Q: The target is an NADPH-dependent FMN reductase-like domain-containing protein from Lactobacillaceae: MIKIEIIFVNASQNKSGNTSRMGEKYLQGKAYEQMNLVDYKIYQLNQNYSDDQFEQAFSQLNKADWIVLGTPVYWHDMSAYLKTLLERLSQDSHFDDLSGKRISVLIQGSDPSDTIKPVTNIIKRFANSARMEFVDAMEDF

The starting design is a 75-residue minibinder: MTRIEILRELLALLETEDAATVFRLINRELTEDVRGLRKRYGVALFTPAFMRANQDAYREVFRAFVEELLAREEQ

A model of the two together, with the target as the first chain:
Amino acid sequence: MIKIEIIFVNASQNKSGNTSRMGEKYLQGKAYEQMNLVDYKIYQLNQNYSDDQFEQAFSQLNKADWIVLGTPVYWHDMSAYLKTLLERLSQDSHFDDLSGKRISVLIQGSDPSDTIKPVTNIIKRFANSARMEFVDAMEDF
Amino acid sequence: MTRIEILRELLALLETEDAATVFRLINRELTEDVRGLRKRYGVALFTPAFMRANQDAYREVFRAFVEELLAREEQ
């Protein structure tokens, strides 16, 4: 039987910290896979090193119908792990493989709303460019 | 699940589910094949909004696509 597949992309430096717990709460009652970006060597644009693991990360994302991004607030923004992933995805020759997938963003931190709106808007624009369905944004409870 | 079982289940889902939902499953299960489909019909046409607005047309396209793949597997 074909089932809906969910991946939680944890963009925190801490694989089992507050961002991961936020993902667990958001997806409570659902089976999902967790991808910890800290475990991947994803180089920035035009940094061509043989140990780059972007293709491996993208392959995991493509197994999902619903991508749930979890980012802590680092210096009033999404983590650099997440930002780098988005930049690499948007310029990849297979970017259109994301078409039709659902995307959510969870923003974890005690910071005021000055980060939530800008990050949410970036993810909405990313979803539009990738022809994905933006589901919602959630801030820390 | 075997590839043939996946293709047959996708055909069954096309009879009952909305086109955008089935496309998500098609895109996940048949990623490389779907690249050819998007190239054939135009990348810009595969958005959730267009699929929801044009259910029957997209279901017909997806059905033909999956049936073509199934026929190849059964040769």

How does it sit?

A: All the structures and outcomes here come from computation, with nothing measured experimentally. In the binder's second helix, Asn27 hydrogen-bonds to the backbone of target Asp97 and Ser99, and Arg28 forms a salt bridge with target Asp65. From the third helix, Arg35 and Arg38 pair with target Asp97, while Arg52 in the fourth pairs with target Glu133. The binder's N-terminal end rests against target Met1 and Ile2.

Q: What do I6L and L10W do in the first round?

A: In the binder's first helix, Ile6 grazes target Ile2 and Leu10 rests against it. Predicted binding is essentially unchanged, so the start remains the incumbent, the best design so far. Neither new residue keeps a steady contact, but binder Leu13 now meets target Ile2, which may compensate.

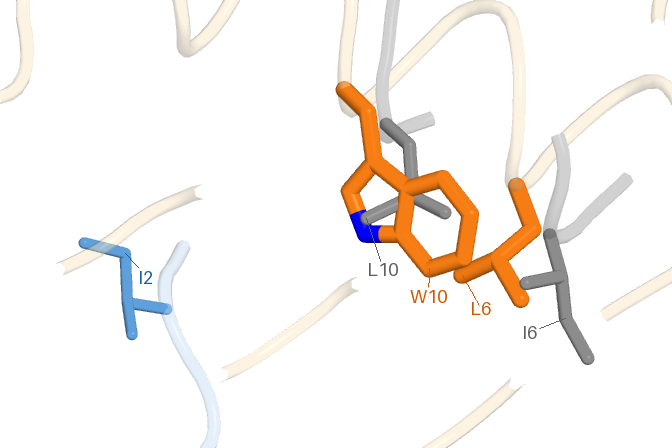
I6L and L10W near target Ile2, with old side chains gray, new ones orange and target residues blue. In every panel, a dashed line is a polar contact in that particular model; the text follows the consensus of the predictions, so the two can differ.

Q: What about F46N?

A: Binder Phe46, in a loop, hydrogen-bonds through its backbone to target Ser99. The swap is a predicted loss, and the variant cannot be placed reliably on the target. Asparagine has the same backbone atoms, so the ring may matter for shaping the loop.

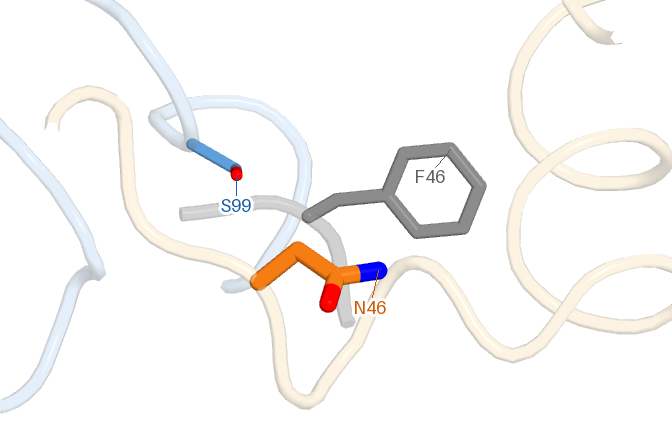
F46N overlaid on the incumbent's pose, beside target Ser99.

Q: And N27E?

A: Binder Asn27 bonds to the backbone of target Asp97 and Ser99. This variant is predicted to bind worse. Its position is too uncertain for contacts to be read, but glutamate lacks the amide's hydrogen-bond donor and may be repelled by the nearby target aspartates.

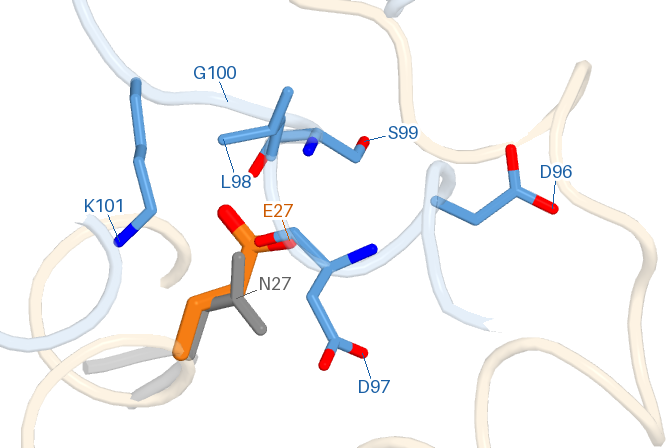
N27E overlaid on the incumbent's pose, with target Asp96 through Lys101.

Q: How do E60A and V61M fare together?

A: Glu60 and Val61 sit in the binder's fifth helix, without lasting target contact. The pair brings a large predicted gain and becomes the incumbent. Ala60 and Met61 make no lasting contact either, so the interface doesn't explain it. An effect on the binder's own fold is possible, and neither swap can be credited alone.

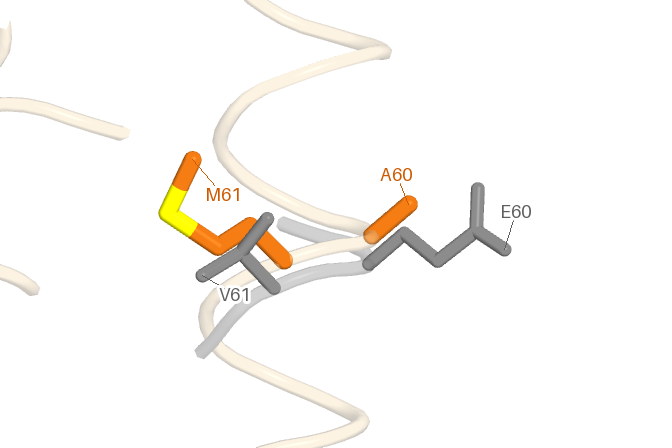
E60A and V61M, with no target residue close enough to draw.

Q: What happens with M1I and P48L?

A: Binder Met1 lies against target Met1 and Ile2, and Pro48, in the binder's fourth helix, against target Glu133. The result is a predicted loss. Ile1 only brushes target Met1, while Leu48 touches target Gly100 and Glu133. Binder Phe23 and Arg24 lose contacts around target Gly100, so leucine may crowd them, though either swap could be responsible.

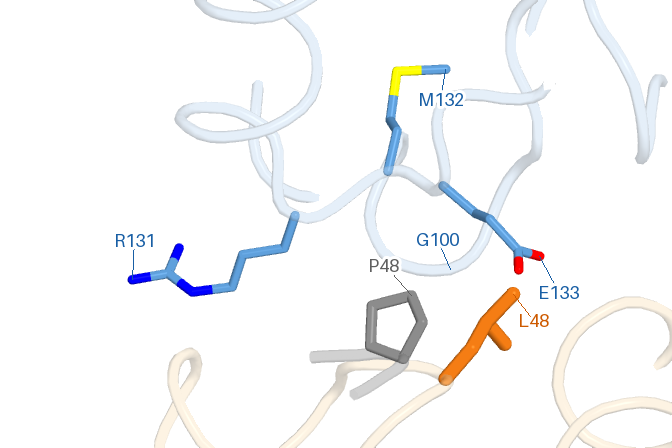
P48L with target Gly100, Arg131, Met132 and Glu133.

Q: What about R38N with V43Y?

A: Binder Arg38 touches target Asp96 and pairs with Asp97, and Val43, in the following loop, starts out against target Asp96 and Arg131. The variant is predicted to bind far worse, with no dependable bound arrangement. Removing the salt bridge is a plausible cause, but tyrosine's bulk could contribute.

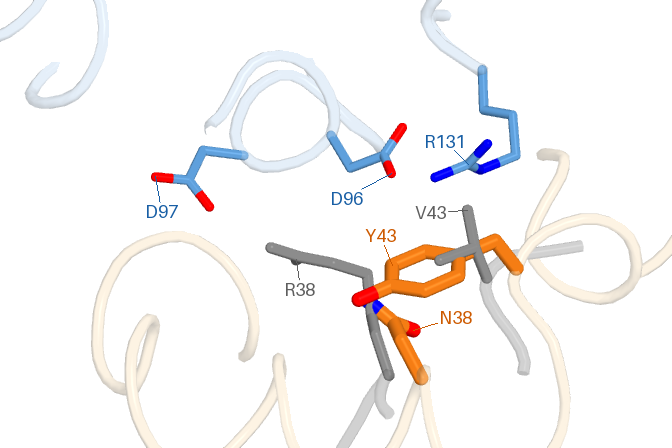
R38N and V43Y with target Asp96, Asp97 and Arg131.

Q: What does R24M do?

A: Arg24, in the binder's second helix, lies along target Asp65, Gly100, Lys101 and Arg102. It bridges to target Glu133 but sits near the like charge of Arg102. The swap is a predicted gain and is carried forward. Met24 gives up the bridge, keeps the packing and reaches target Ile4, while binder Thr21 gains a hydrogen bond to target Arg102. Methionine probably fills the space without the repulsion.

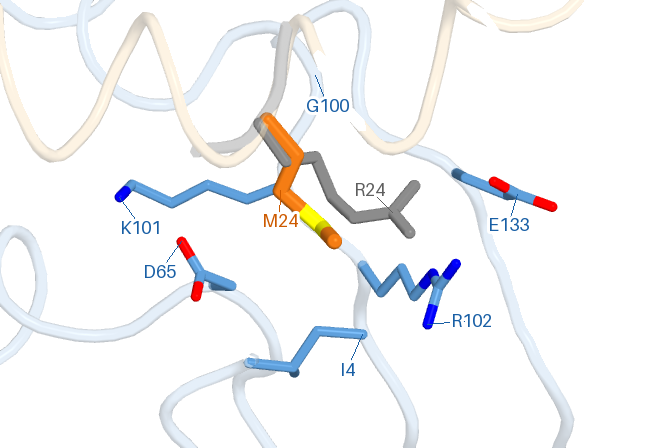
R24M with target Ile4, Asp65, Gly100, Lys101, Arg102 and Glu133.

Q: And R38Y?

A: Binder Arg38 still leans on target Asp96 and bridges to Asp97. A large predicted loss follows. Tyr38 keeps the Asp96 contact but cannot form the salt bridge, suggesting that packing alone is insufficient at this acidic patch.

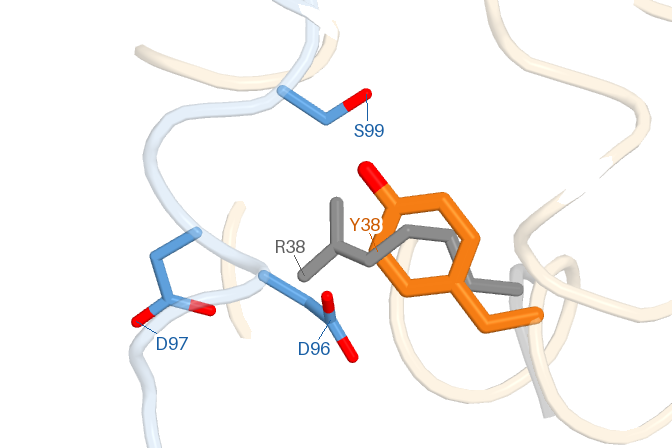
R38Y with target Asp96, Asp97 and Ser99.

Q: How does R38M compare with the incumbent?

A: It replaces the same arginine beside target Asp96 and Asp97, and is predicted to bind far worse. Met38 merely skims target Asp96, Ser99 and Arg131, and binder Arg28 and Val43 lose some packing. Methionine is long and flexible but neutral, so the missing charge is the likely common cause.

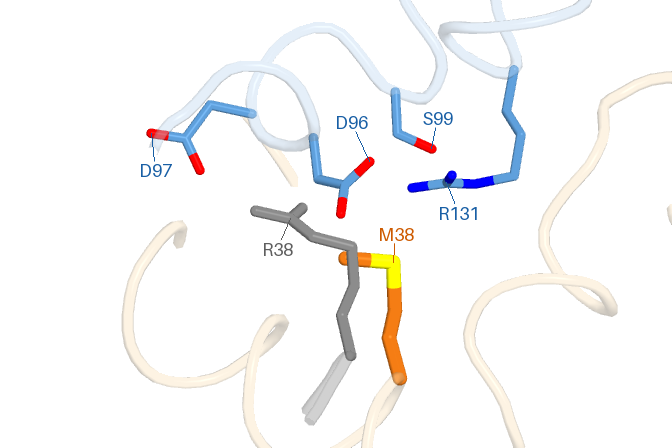
R38M with target Asp96, Asp97, Ser99 and Arg131.

Q: What comes of F46I?

A: Binder Phe46 has its backbone bond to target Ser99. This round gives a predicted loss. Ile46 lacks that bond and only grazes target Arg131, and the bridge from binder Arg38 to target Asp97 disappears. Being hydrophobic is apparently not enough to hold this loop in place.

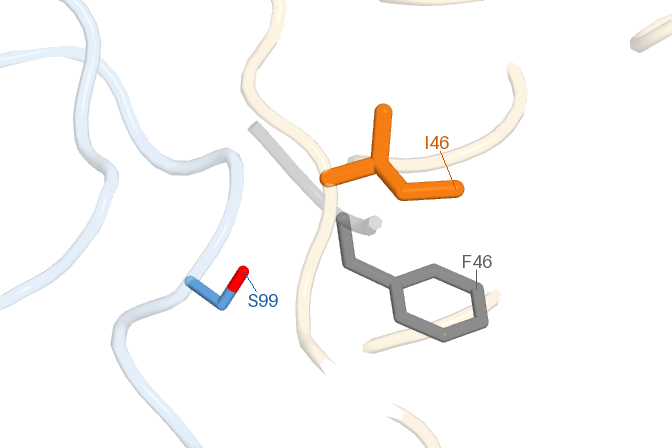
F46I beside target Ser99.

Q: And A44E together with F46Q?

A: In that binder loop, Ala44 brushes target Arg131 while Phe46 bonds to target Ser99. The pair is predicted to bind worse. Glu44 gains a salt bridge with Arg131, but Gln46 loses the Ser99 bond. This fits a need for phenylalanine, although the round doesn't separate the swaps.

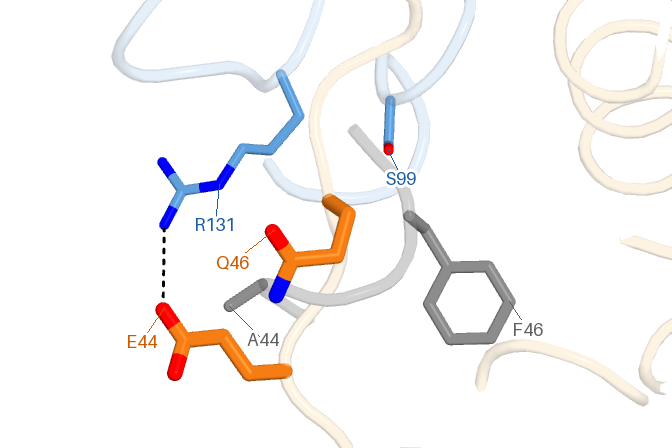
A44E and F46Q with target Ser99 and Arg131.

Q: What about F23Y?

A: Phe23, in the binder's second helix, rests on target Ser99 and Gly100. The variant is predicted to bind better and becomes the incumbent. Tyr23 keeps that packing and adds a hydrogen bond to Ser99. The likely benefit is a hydroxyl that finds a polar partner while the ring keeps its role.

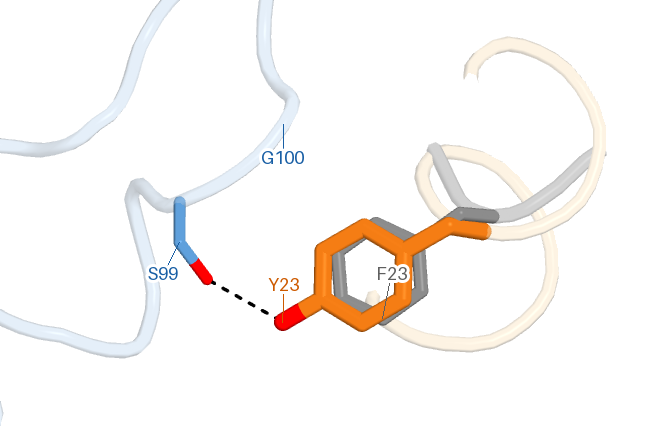
F23Y with target Ser99 and Gly100.

Q: How do E9S and T31F fare?

A: Glu9, in the binder's first helix, touches target Met1 and Ile2 and bonds to the latter's backbone. Thr31, in the third, hardly reaches target Asp97. Together the swaps give a predicted loss. Ser9 retains only the packing against Ile2, while Phe31 meets target Asn62 and Asp97. The lost hydrogen bond may outweigh the added contact, but either swap could be at fault.

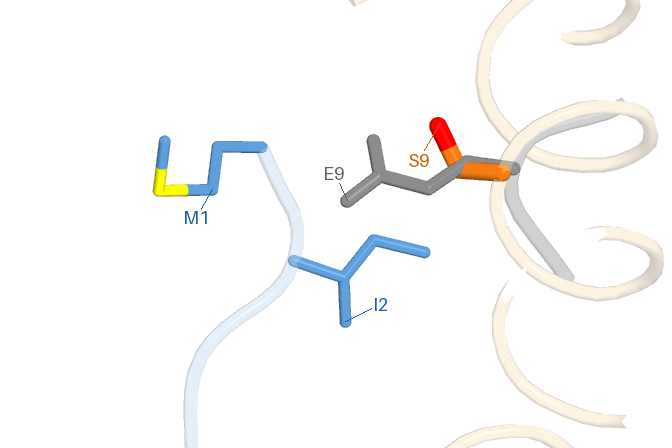
E9S with target Met1 and Ile2.

Q: What does V43E do?

A: In the incumbent, Val43 sits against target Asp96 and bonds through its backbone to target Arg131. The swap is a predicted loss. Glu43 keeps those contacts and adds a salt bridge to Arg131, but it also puts negative charge beside Asp96, which probably costs more than the bridge returns.

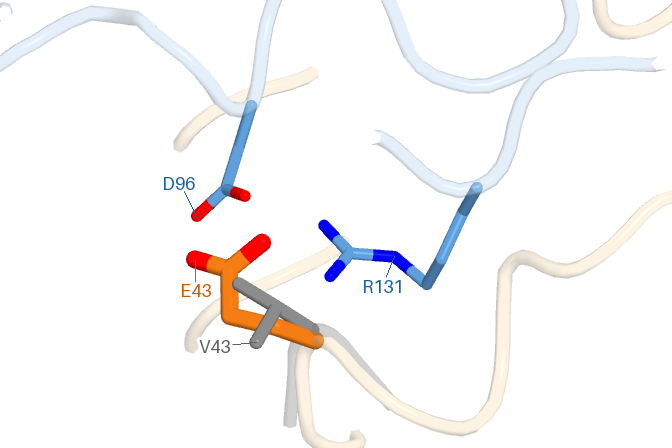
V43E with target Asp96 and Arg131.

Q: And N27R?

A: Binder Asn27 holds the backbone of target Asp97 and Ser99. With arginine, the design is predicted to bind far worse. Arg27 keeps the Ser99 bond and bridges to target Asp65, but loses the Asp97 bond and approaches the positive target Lys101. Binder Met24 also loses packing, so both size and charge may be unsuitable.

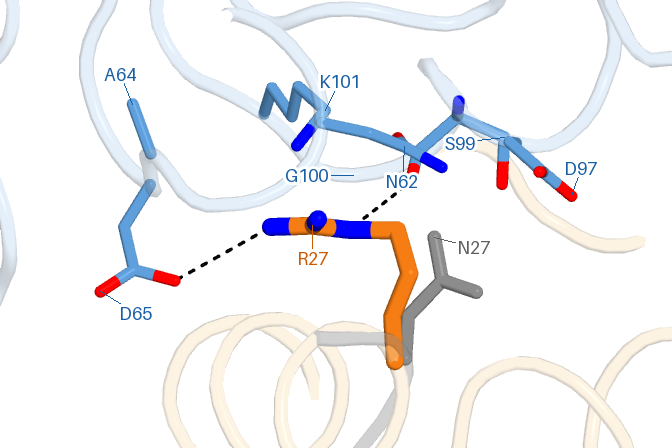
N27R with nearby target residues, including Asp65, Asp97, Ser99 and Lys101.

Q: What happens with L13I and M24Q?

A: Leu13, in the binder's first helix, lightly touches target Ile2, and binder Met24 covers target Asp65 and Gly100 through Arg102. The outcome is a predicted loss. Ile13 settles against Ile2. Gln24 keeps Asp65 and bonds to the Gly100 backbone, but lets go of Lys101 and Arg102. That lost packing may be the cause, though the swaps aren't tested separately.

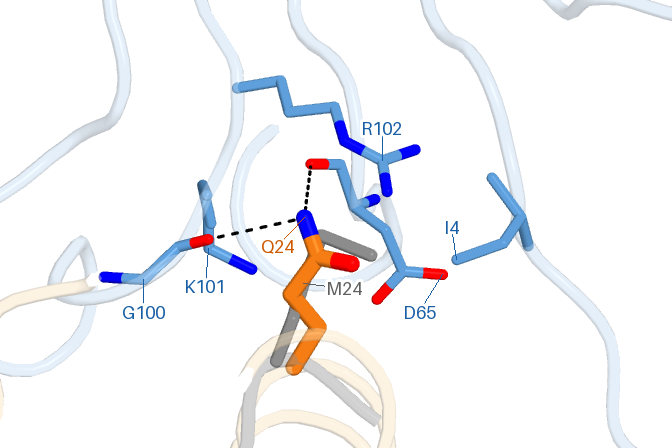
M24Q with target Ile4, Asp65, Gly100, Lys101 and Arg102.

Q: What about R52K?

A: Binder Arg52 forms a salt bridge with target Glu133. Predicted binding stays about level, and the incumbent is retained. Lys52 makes the same bridge, so either positive side chain seems to serve.

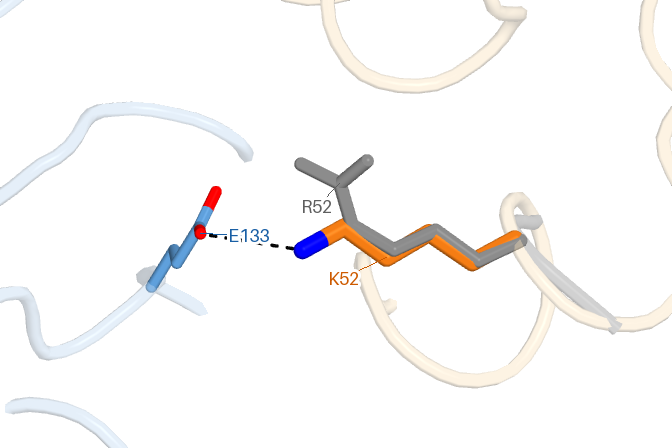
R52K beside target Glu133.

Q: How does N27K fare?

A: It replaces the binder amide that bonds to the backbone of target Asp97 and Ser99. The predicted loss is large. Lys27 touches both residues but bonds only to Asp97, and binder Tyr23 loses its hold on target Ser99. Taken with glutamate and arginine, this suggests that the site suits a short, neutral amide.

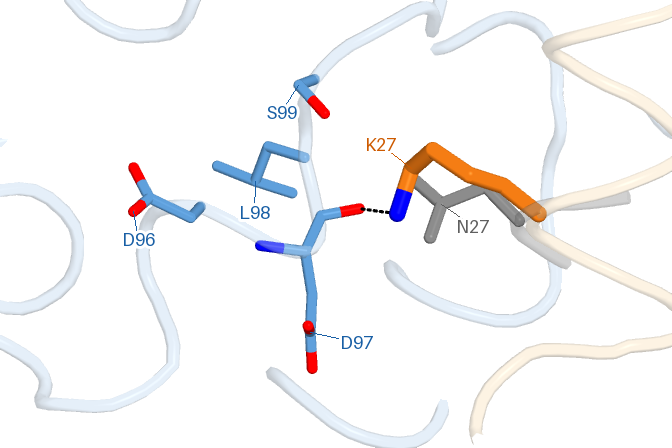
N27K with target Asp96, Asp97, Leu98 and Ser99.

Q: And R28I?

A: Binder Arg28 bonds to the backbone of target Lys3, lies along Glu5, Lys63, Ala64 and Asp65, and forms a salt bridge with Asp65. The variant is predicted to bind far worse. Ile28 still touches target Lys63 through Asp65, but the hydrogen bond, bridge and Glu5 contact vanish. Arginine's reach and charged tip probably both matter.

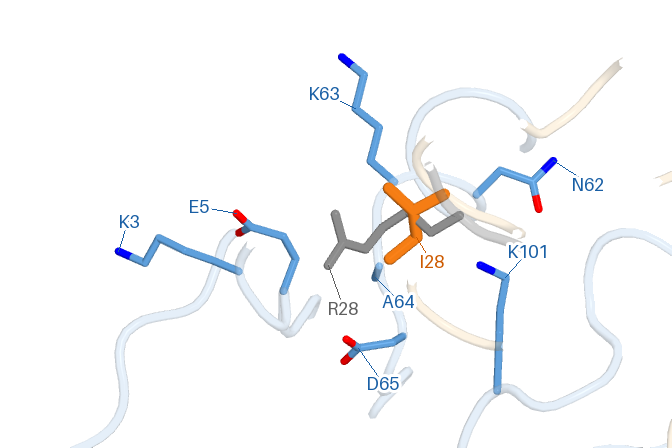
R28I with nearby target residues, including Lys3, Glu5, Lys63, Ala64 and Asp65.

Q: Which design stands highest in the series?

A: The one carrying F23Y, R24M, E60A and V61M. It is predicted to bind far better than the start, and its interface is modelled with confidence.

Its sequence is: MTRIEILRELLALLETEDAATVYMLINRELTEDVRGLRKRYGVALFTPAFMRANQDAYRAMFRAFVEELLAREEQ

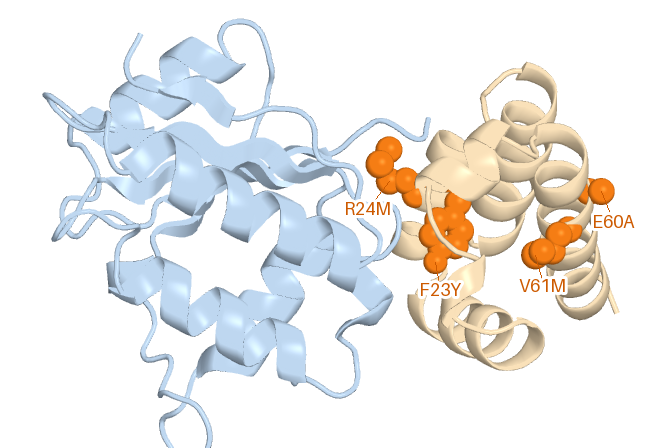
The whole final complex, with the target pale blue, the binder pale orange and side chains that differ from the start as orange spheres.

Q: What does this target want from a binder?

A: The predictions favor arginine at binder positions 28 and 38, facing target Asp65 and Asp97, and asparagine at 27 to bond with the target backbone. Along the target loop around Gly100, they prefer a hydrogen-bonding tyrosine at binder position 23 and a neutral, flexible methionine at 24. They also favor keeping binder Phe46, perhaps for loop shape, and the pair Ala60 and Met61, for reasons the contacts don't reveal. Binder position 52 accepts arginine or lysine, and positions 6 and 10 tolerate the hydrophobic pair tried.

They weigh against neutral replacements for Arg28 or Arg38, long charged side chains at 27, and negative charge at 43 beside target Asp96. A new salt bridge is not expected to help here if it comes with a like-charged neighbor or the loss of a backbone hydrogen bond.